Side-chain replacements in a minibinder against a GA module-containing protein

The target was a bacterial GA module-containing protein, and the sequence used may represent a single domain of it.

Target sequence: LQNADNRAVSDAEGIISATNNREMNPDTINQKASQVNSAKSALNGDEKFAAAKQTAKTDIGRLTDLNNAQRTAANAEVDQAPNLAAVTAAKNKATSLNTAMGNLKHALAEKDNTKRSVNYTDADQPKQQ

Starting binder sequence: DDEDDDDKIALILILQAQQAQRIASRAEELIKMVAKVKKNRANGEEGEEEEEKDKEELKMMFKELDEALEEFEKLEKMLEEAQ

In silico complex, binder last:
Amino acid sequence: LQNADNRAVSDAEGIISATNNREMNPDTINQKASQVNSAKSALNGDEKFAAAKQTAKTDIGRLTDLNNAQRTAANAEVDQAPNLAAVTAAKNKATSLNTAMGNLKHALAEKDNTKRSVNYTDADQPKQQ
Amino acid sequence: DDEDDDDKIALILILQAQQAQRIASRAEELIKMVAKVKKNRANGEEGEEEEEKDKEELKMMFKELDEALEEFEKLEKMLEEAQ
């Protein structure tokens, strides 16, 4: 990408230089202009993709119920994403896991409270003679 | 290859989410069952056979929940090892 950006700048400078000395034919000028526009579009797309990855990792960093292994894996999945759709899928997966982990944590706390209830369920409690 | 490892990690995260949600749902069912048993005991509703059946079901539900948590823990170890 950086090489394509440098090439687009060099191609534009070549056109400017030819114009100053003597104009080349219109087909050559149009071809160089098209190459510059294509390189600019490619650069903008890559910047948008990198920004999407960073946004997704920031969003994942704000999730409060992932453990360290899960957070590391979610960030890696974003980093390895080959396209915008994969970035979105990785973020959605991490968000769904975070919700499930929050539900799990709440459920475990409720299970512990329920088990401490003296009169629930343990038919084998000797205290109840 | 390295892409196979990344695919494995991504799959484990999906499985963890599914298993965590399954555990949470079963815990909610367990809480409802405990509330039922407490209500029946407080009301003095006597069906001793029904109360014993409910206690056995509750014991099984606790056991099943503990087993599901062990499976989740296995997924966590797999995730740690894949990284």
């Amino acid at each position: 990408l950086q090489n394509a950006d440098n090439r687009a700048v060099s191609d534009a400078e070549g056109i400017i230089s030819a114009t100053n000395n003597r104009e080349m034919n219109p087909d050559t000028i149009n071809q160089k202009a098209s190459q510059v526009n294509s390189a600019k579009s490619a650069l903008n797309g890559d910047e948008k993709f990198a920004a999407a990855k960073q946004t997704a990792k920031t969003d994942i960093g704000r999730l409060t119920d992932l453990n360290n292994a899960q957070r590391t894996a979610a960030n890696a999945e974003v980093d390895q994403a080959p396209n915008l759709a994969a970035v979105t899928a990785a973020k959605n997966k991490a968000t769904s896991l975070n919700t499930a982990m929050g539900n799990l944590k709440h459920a475990l706390a409720e299970k512990d409270n329920t088990k401490r209830s003296v009169n629930y369920t343990d038919a084998d409690q000797p205290k109840q003679q | 290859d390295d892409e196979d490892d990344d695919d494995k990690i991504a799959l484990i995260l999906i499985l963890q989410a599914q298993q965590a949600q399954r555990i949470a749902s079963r815990a909610e069912e367990l809480i409802k069952m405990v509330a039922k048993v407490k209500k029946n005991r407080a009301n003095g509703e006597e069906g001793e056979e029904e109360e014993e059946k409910d206690k056995e079901e509750l014991k099984m539900m606790f056991k099943e929940l503990d087993e599901a948590l062990e499976e989740f823990e296995k997924l966590e170890k797999m995730l740690e090892e894949a990284q």

All structures and effects described here came from computational predictions of the binding interface, and none was measured.

L69Y in the binder was expected to lower affinity for the target sharply. In the starting design, which served as the first running best, L69 lay in the second helix and rested against target L108. With tyrosine there, no reliable bound structure emerged. A leucine pair makes a compact, nonpolar contact, and a rigid ring tipped with a hydroxyl was probably too long or too polar for the same space.

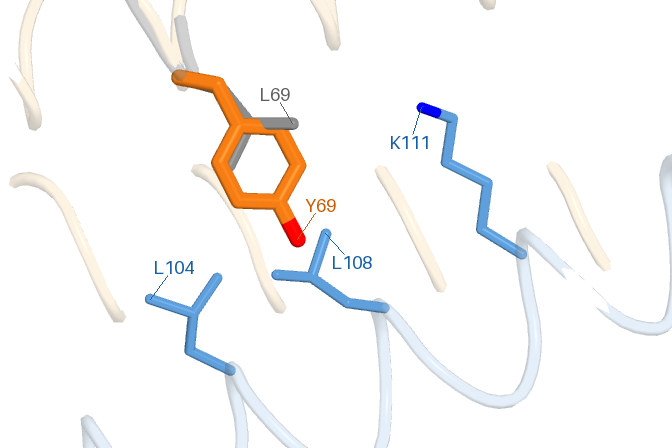
L69Y overlaid on the earlier design's pose near target L104, L108 and K111, with the old side chain in gray, the new one in orange and target residues in blue. Throughout, dashed lines are the polar contacts of just the one model drawn; the text follows the consensus of the predictions, so the two can differ.

Our model estimated that L30Q diminished binding. L30, in the binder's first helix, only grazed target K111, and the glutamine made similarly faint contact with K111 and T114. These contacts did little to explain the decline. Leucine may have helped hold the binder's own helices together, a job less suited to a polar amide. The replacement was dropped.

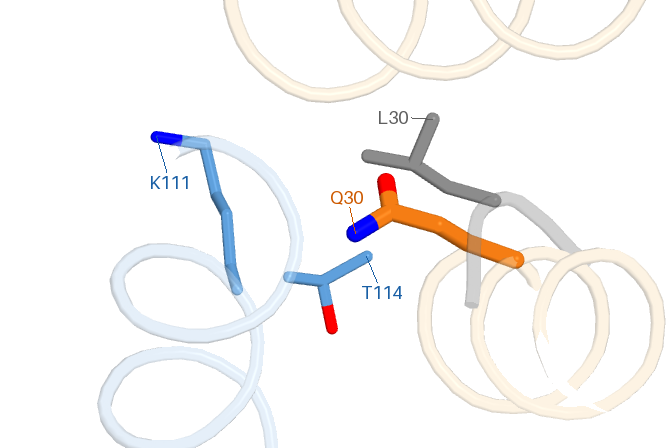
L30Q in the binder, shown with target K111 and T114.

What A24P produced, in the prediction, was much weaker binding. A24 sat midway along the first helix against target N103, and the proline mutant could not be placed on the target with confidence. Proline lacks the backbone NH needed for helical hydrogen bonding, so it probably distorted a helix that supplied much of the binding surface.

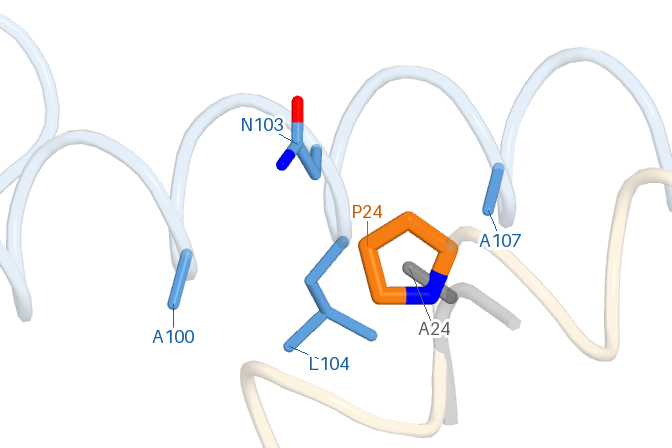
A24P overlaid on the earlier design's pose, beside target A100, N103, L104 and A107.

E76D was expected to leave affinity for the target essentially intact. Binder E76, late in the second helix, formed a hydrogen bond with N67 in a target loop, and the shorter aspartate kept that bond. Elsewhere, binder Q83 gained a hydrogen bond to the backbone of target A73, while binder D6 lost its contact with target Q80. Either acidic side chain apparently could reach N67. With no clear advantage to the mutant, the running best kept E76.

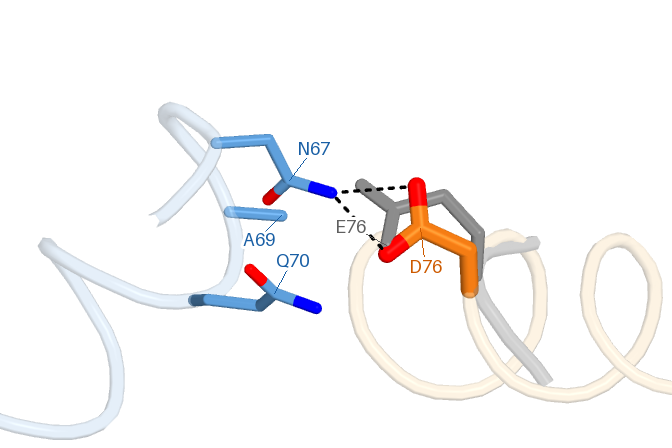
E76D in the binder, shown with target N67, A69 and Q70.

Our model estimated that Q21A reduced binding. Q21, in the binder's first helix, had been hydrogen-bonded to target N103, and the alanine mutant gave no dependable binding pose. Glutamine and asparagine pair readily because each amide can both donate and accept hydrogen bonds. A methyl group offered neither that chemistry nor the same reach, which may account for the loss.

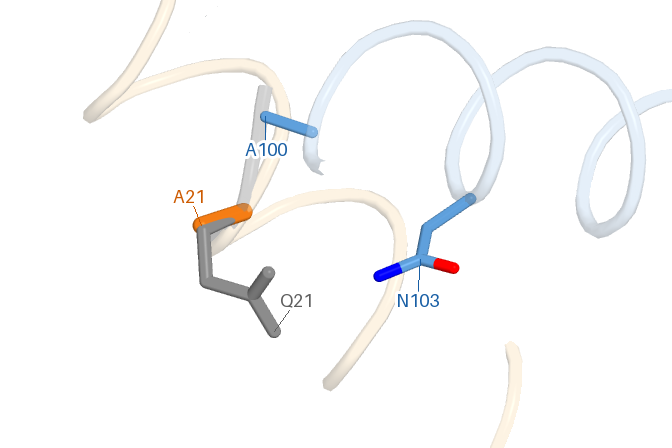
Q21A in the binder, shown with target A100 and N103.

The predicted result of A20L was far weaker binding. Binder A20, also in the first helix, nestled against target A100 and L104, whereas the leucine mutant had no trustworthy bound arrangement. Although this patch was nonpolar, a larger nonpolar residue did not suit it. The helices probably approached so closely here that leucine would have pushed them apart.

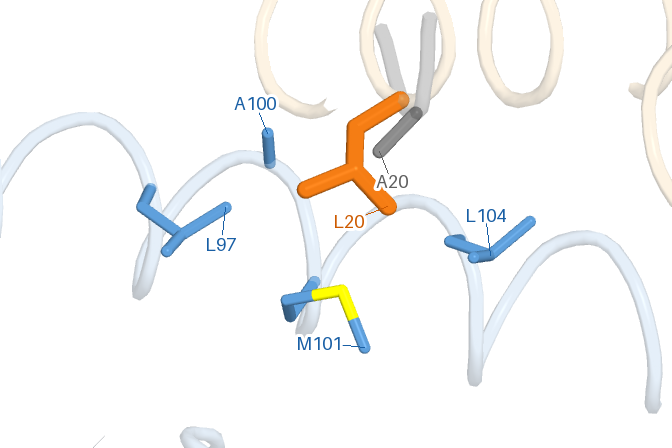
A20L overlaid on the earlier design's pose, among target L97, A100, M101 and L104.

A24Q in the binder was expected to lower affinity greatly. Where alanine had leaned on target N103, glutamine left the complex without a convincing pose. Glutamine is comfortable in helices, so the backbone explanation for proline did not apply. More likely, its long polar side chain could not fit and find hydrogen-bond partners between the two proteins, even with an asparagine nearby.

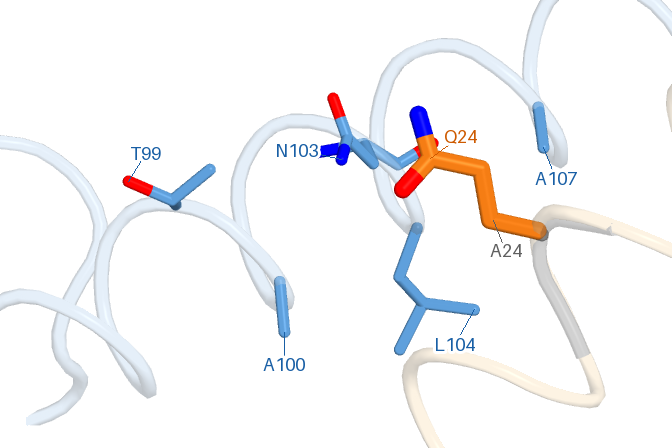
A24Q overlaid on the earlier design's pose, beside target T99, A100, N103, L104 and A107.

Our model estimated that L58F diminished binding severely. L58, in the binder's second helix, had no persistent contact with the target, yet the phenylalanine mutant could not be positioned reliably. No lost contact accounted for this. One possibility was that the bulky ring disturbed the packing between the binder's helices, and with it the face they presented to the target.

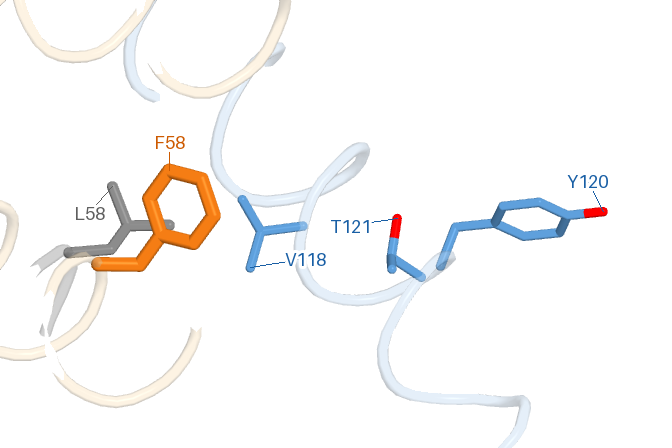
L58F in the binder, shown with target V118, Y120 and T121.

What K55R produced was weaker predicted binding. Binder K55, a turn earlier in the same helix, also lacked a lasting contact with the target, and the pose became uncertain with arginine. The positive charge was conserved, and the contacts offered no explanation. The starting design remained the running best.

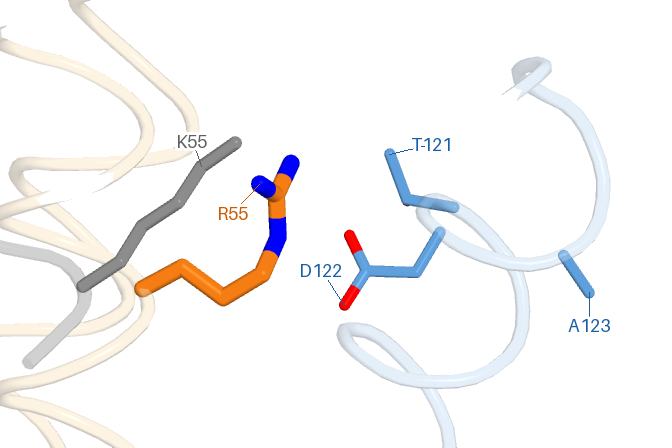
K55R in the binder, shown with target T121, D122 and A123.

Q21V was expected to lower affinity for the target substantially. Like alanine at this binder position, valine could not reproduce the side-chain hydrogen bond to target N103, and no credible complex was found. Its larger penalty may have come from branching right next to the backbone, which makes valine less favorable in a helix than alanine. Neither short nonpolar residue stood in for glutamine.

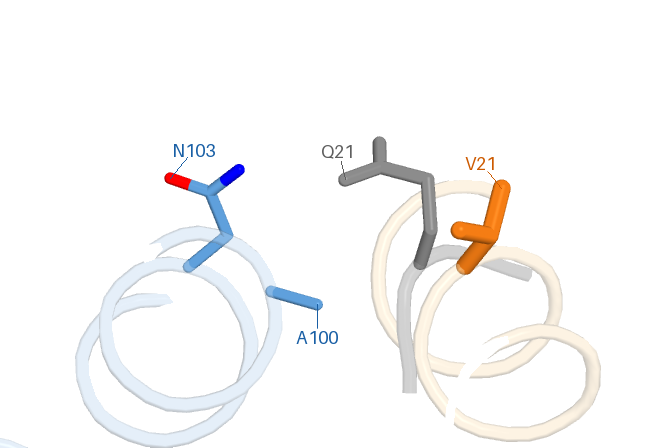
Q21V overlaid on the earlier design's pose, near target A100 and N103.

Our model estimated that A27S greatly diminished binding. A27, in the binder's first helix, lay against target A107, and the serine mutant had no well-defined position on the target. Serine is only slightly larger than alanine, so crowding seemed an unlikely cause. Its hydroxyl would have faced a methyl group, probably giving up bonds to water without gaining a partner in return.

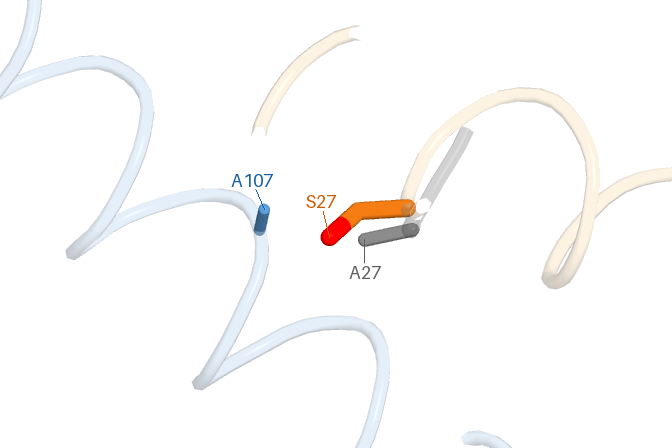
A27S overlaid on the earlier design's pose, opposite target A107.

What A27V produced, according to the model, was much tighter binding. Valine kept the contact with target A107. Farther along the interface, binder K38 now packed against target S117, and binder Q83 gained a hydrogen bond to the backbone of target A73. Taken with the serine result, this suggested that position 27 needed a nonpolar group and had more room than alanine filled. A closer fit there may have steadied the binder along its length. This mutant became the running best, and subsequent replacements were made on top of A27V.

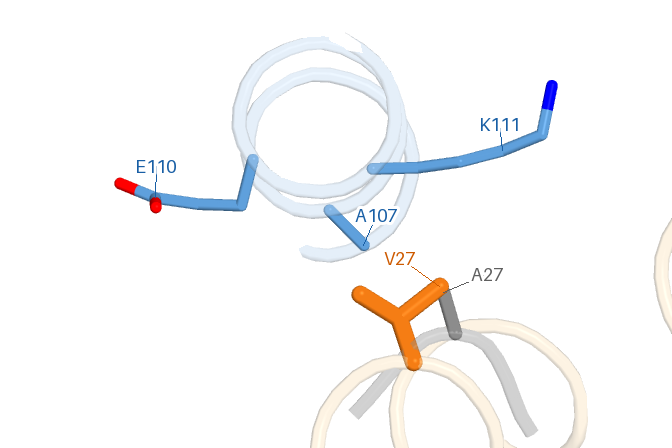
A27V in the binder, shown with target A107, E110 and K111.

I31M in the binder was expected to lower affinity relative to the new running best. Both isoleucine and methionine, a turn beyond V27, packed against target E110, but the mutant lost the salt bridge between binder D66 and target K111. The flexible methionine may have supported this region less firmly than the compact, branched isoleucine, although the link to the salt bridge was uncertain. I31 was retained.

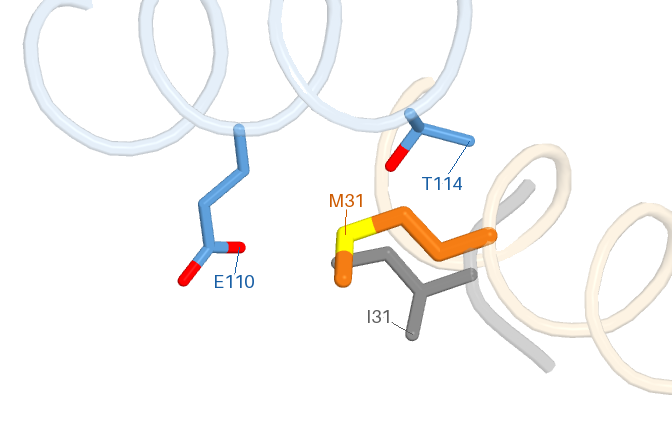
I31M in the binder, shown with target E110 and T114.

Our model estimated that A10Q did not appreciably change binding. A10, early in the binder's first helix, made a backbone hydrogen bond to target K93, while Q10 instead rested against target E77. One contact seemed to compensate for the other, and the charged surroundings probably accommodated a long polar side chain more easily than those of position 24. The replacement was not carried forward.

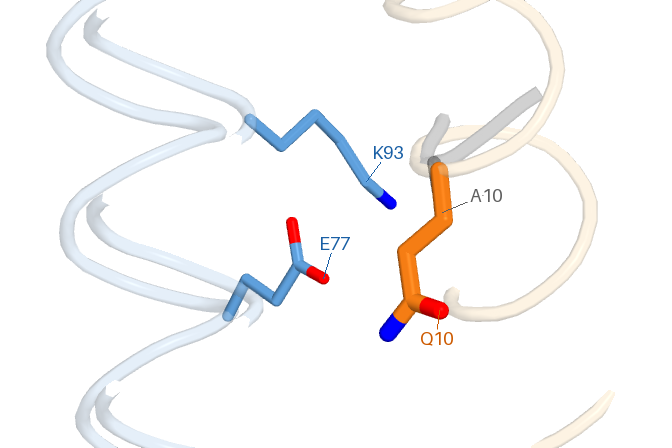
A10Q in the binder, shown with target E77 and K93.

The modelled outcome of K59Q was more or less unaltered binding. Neither lysine nor glutamine at this position in the binder's second helix engaged the target consistently. The positive charge therefore appeared dispensable, as would be reasonable for a side chain exposed to water. The running best stayed as it was.

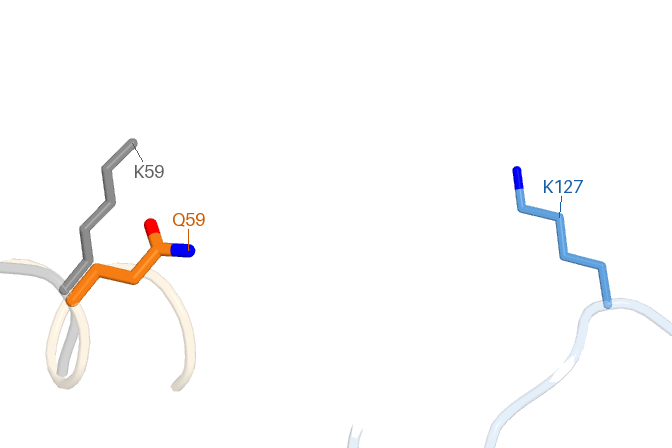
K59Q in the binder, shown with target K127.

F62L was expected to lower affinity for the target by a wide margin. In the running best, binder F62 reached from the second helix to target K111 and K115; with leucine, the bound pose was no longer reliable. Lysine carries its charge at the end of a hydrocarbon chain, and that chain can lie against an aromatic ring. Leucine was still nonpolar, but probably lacked the breadth to cover both lysines.

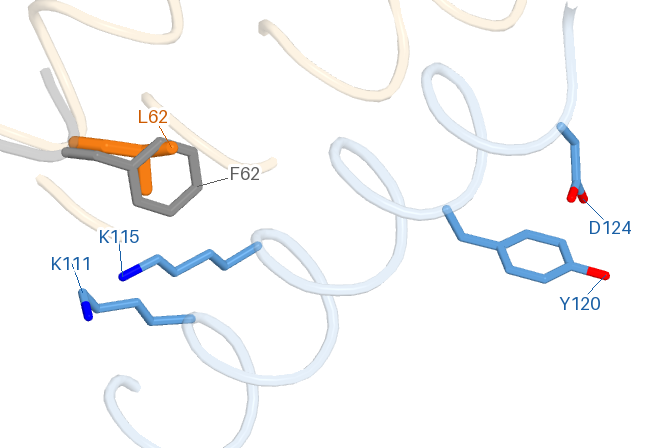
F62L in the binder, shown with target K111, K115, Y120 and D124.

Our model estimated that F72L diminished binding. Binder F72, farther along the second helix, packed against target M101 and L104, whereas leucine only brushed L104. The mutant also lost the backbone hydrogen bond from binder A10 to target K93, along with the packing of binder Q16 on target Q70 and of binder K38 on target S117. The smaller side chain apparently left a nonpolar patch underfilled and loosened the fit well beyond it. F72 was kept.

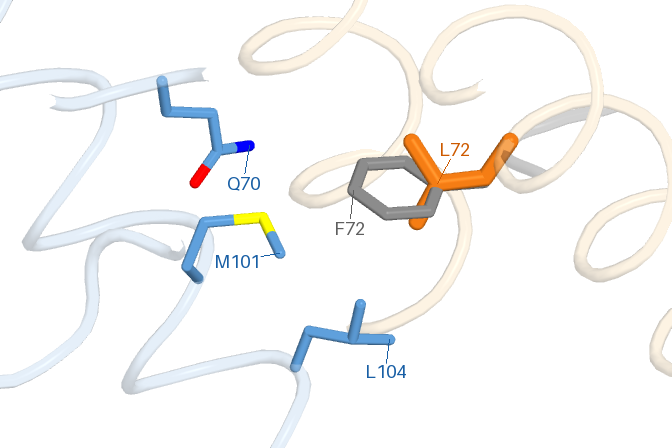
F72L in the binder, shown with target Q70, M101 and L104.

What A24V produced, added to A27V, was tighter predicted binding. Alanine had contacted only target N103, while valine also reached L104 and A107. Unlike proline it preserved the backbone NH, and unlike glutamine it was compact and nonpolar, which probably let it fill the gap between the helices. Those earlier replacements had been tested without V27, however, so the comparison was imperfect. The hydrogen bond between binder Q21 and target N103 disappeared, suggesting that better packing could outweigh it. This mutant became the running best.

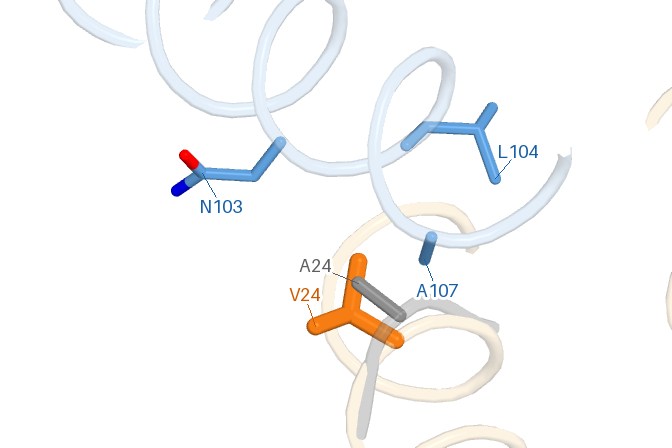
A24V in the binder, shown with target N103, L104 and A107.

The best design overall carried A24V and A27V. It had a confidently predicted interface and was expected to bind far more tightly than the starting design.

Final binder sequence: DDEDDDDKIALILILQAQQAQRIVSRVEELIKMVAKVKKNRANGEEGEEEEEKDKEELKMMFKELDEALEEFEKLEKMLEEAQ

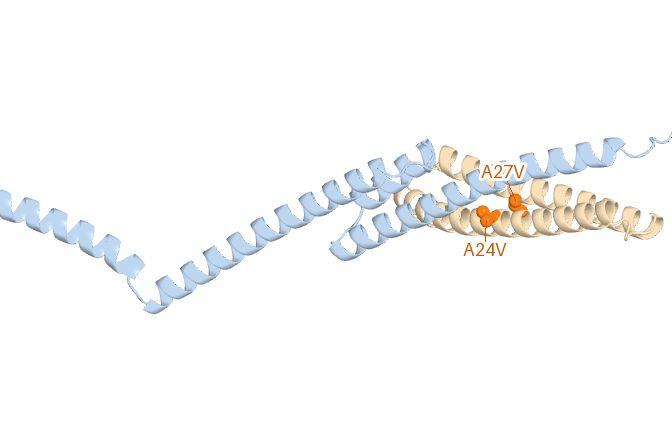
The whole final complex, with the target in pale blue, the binder in pale orange and the side chains that differ from the start as orange spheres.

For this target, the predictions favored a closely fitted nonpolar surface along the helix that runs through target L97, A100, M101, L104, A107 and L108. In the binder's first helix, that meant a small alanine at position 20, valines at 24 and 27, and isoleucine over methionine at 31. In the second helix, it meant phenylalanine at 62 against target K111 and K115, leucine at 69 against L108, and phenylalanine at 72 against M101 and L104.

Polar contacts flanked this core, including binder Q16 with target Q70, K38 with S117, R41 with D122, and E76 with N67. Of these, only position 76 was varied, and it accepted either acidic residue. Glutamine was preferred to alanine or valine at binder position 21, even though its hydrogen bond was absent from the final model. Positions 10 and 59 tolerated glutamine without benefit.

The predictions argued against proline in the middle of the first helix, polar side chains at 24 or 27, extra bulk at 20 or 69, and shrinking either phenylalanine to leucine. They also favored leaving binder L30, K55 and L58 alone, despite their having little or no contact with the target. The only predicted gains came from modest nonpolar enlargements at the positions facing target N103, L104 and A107.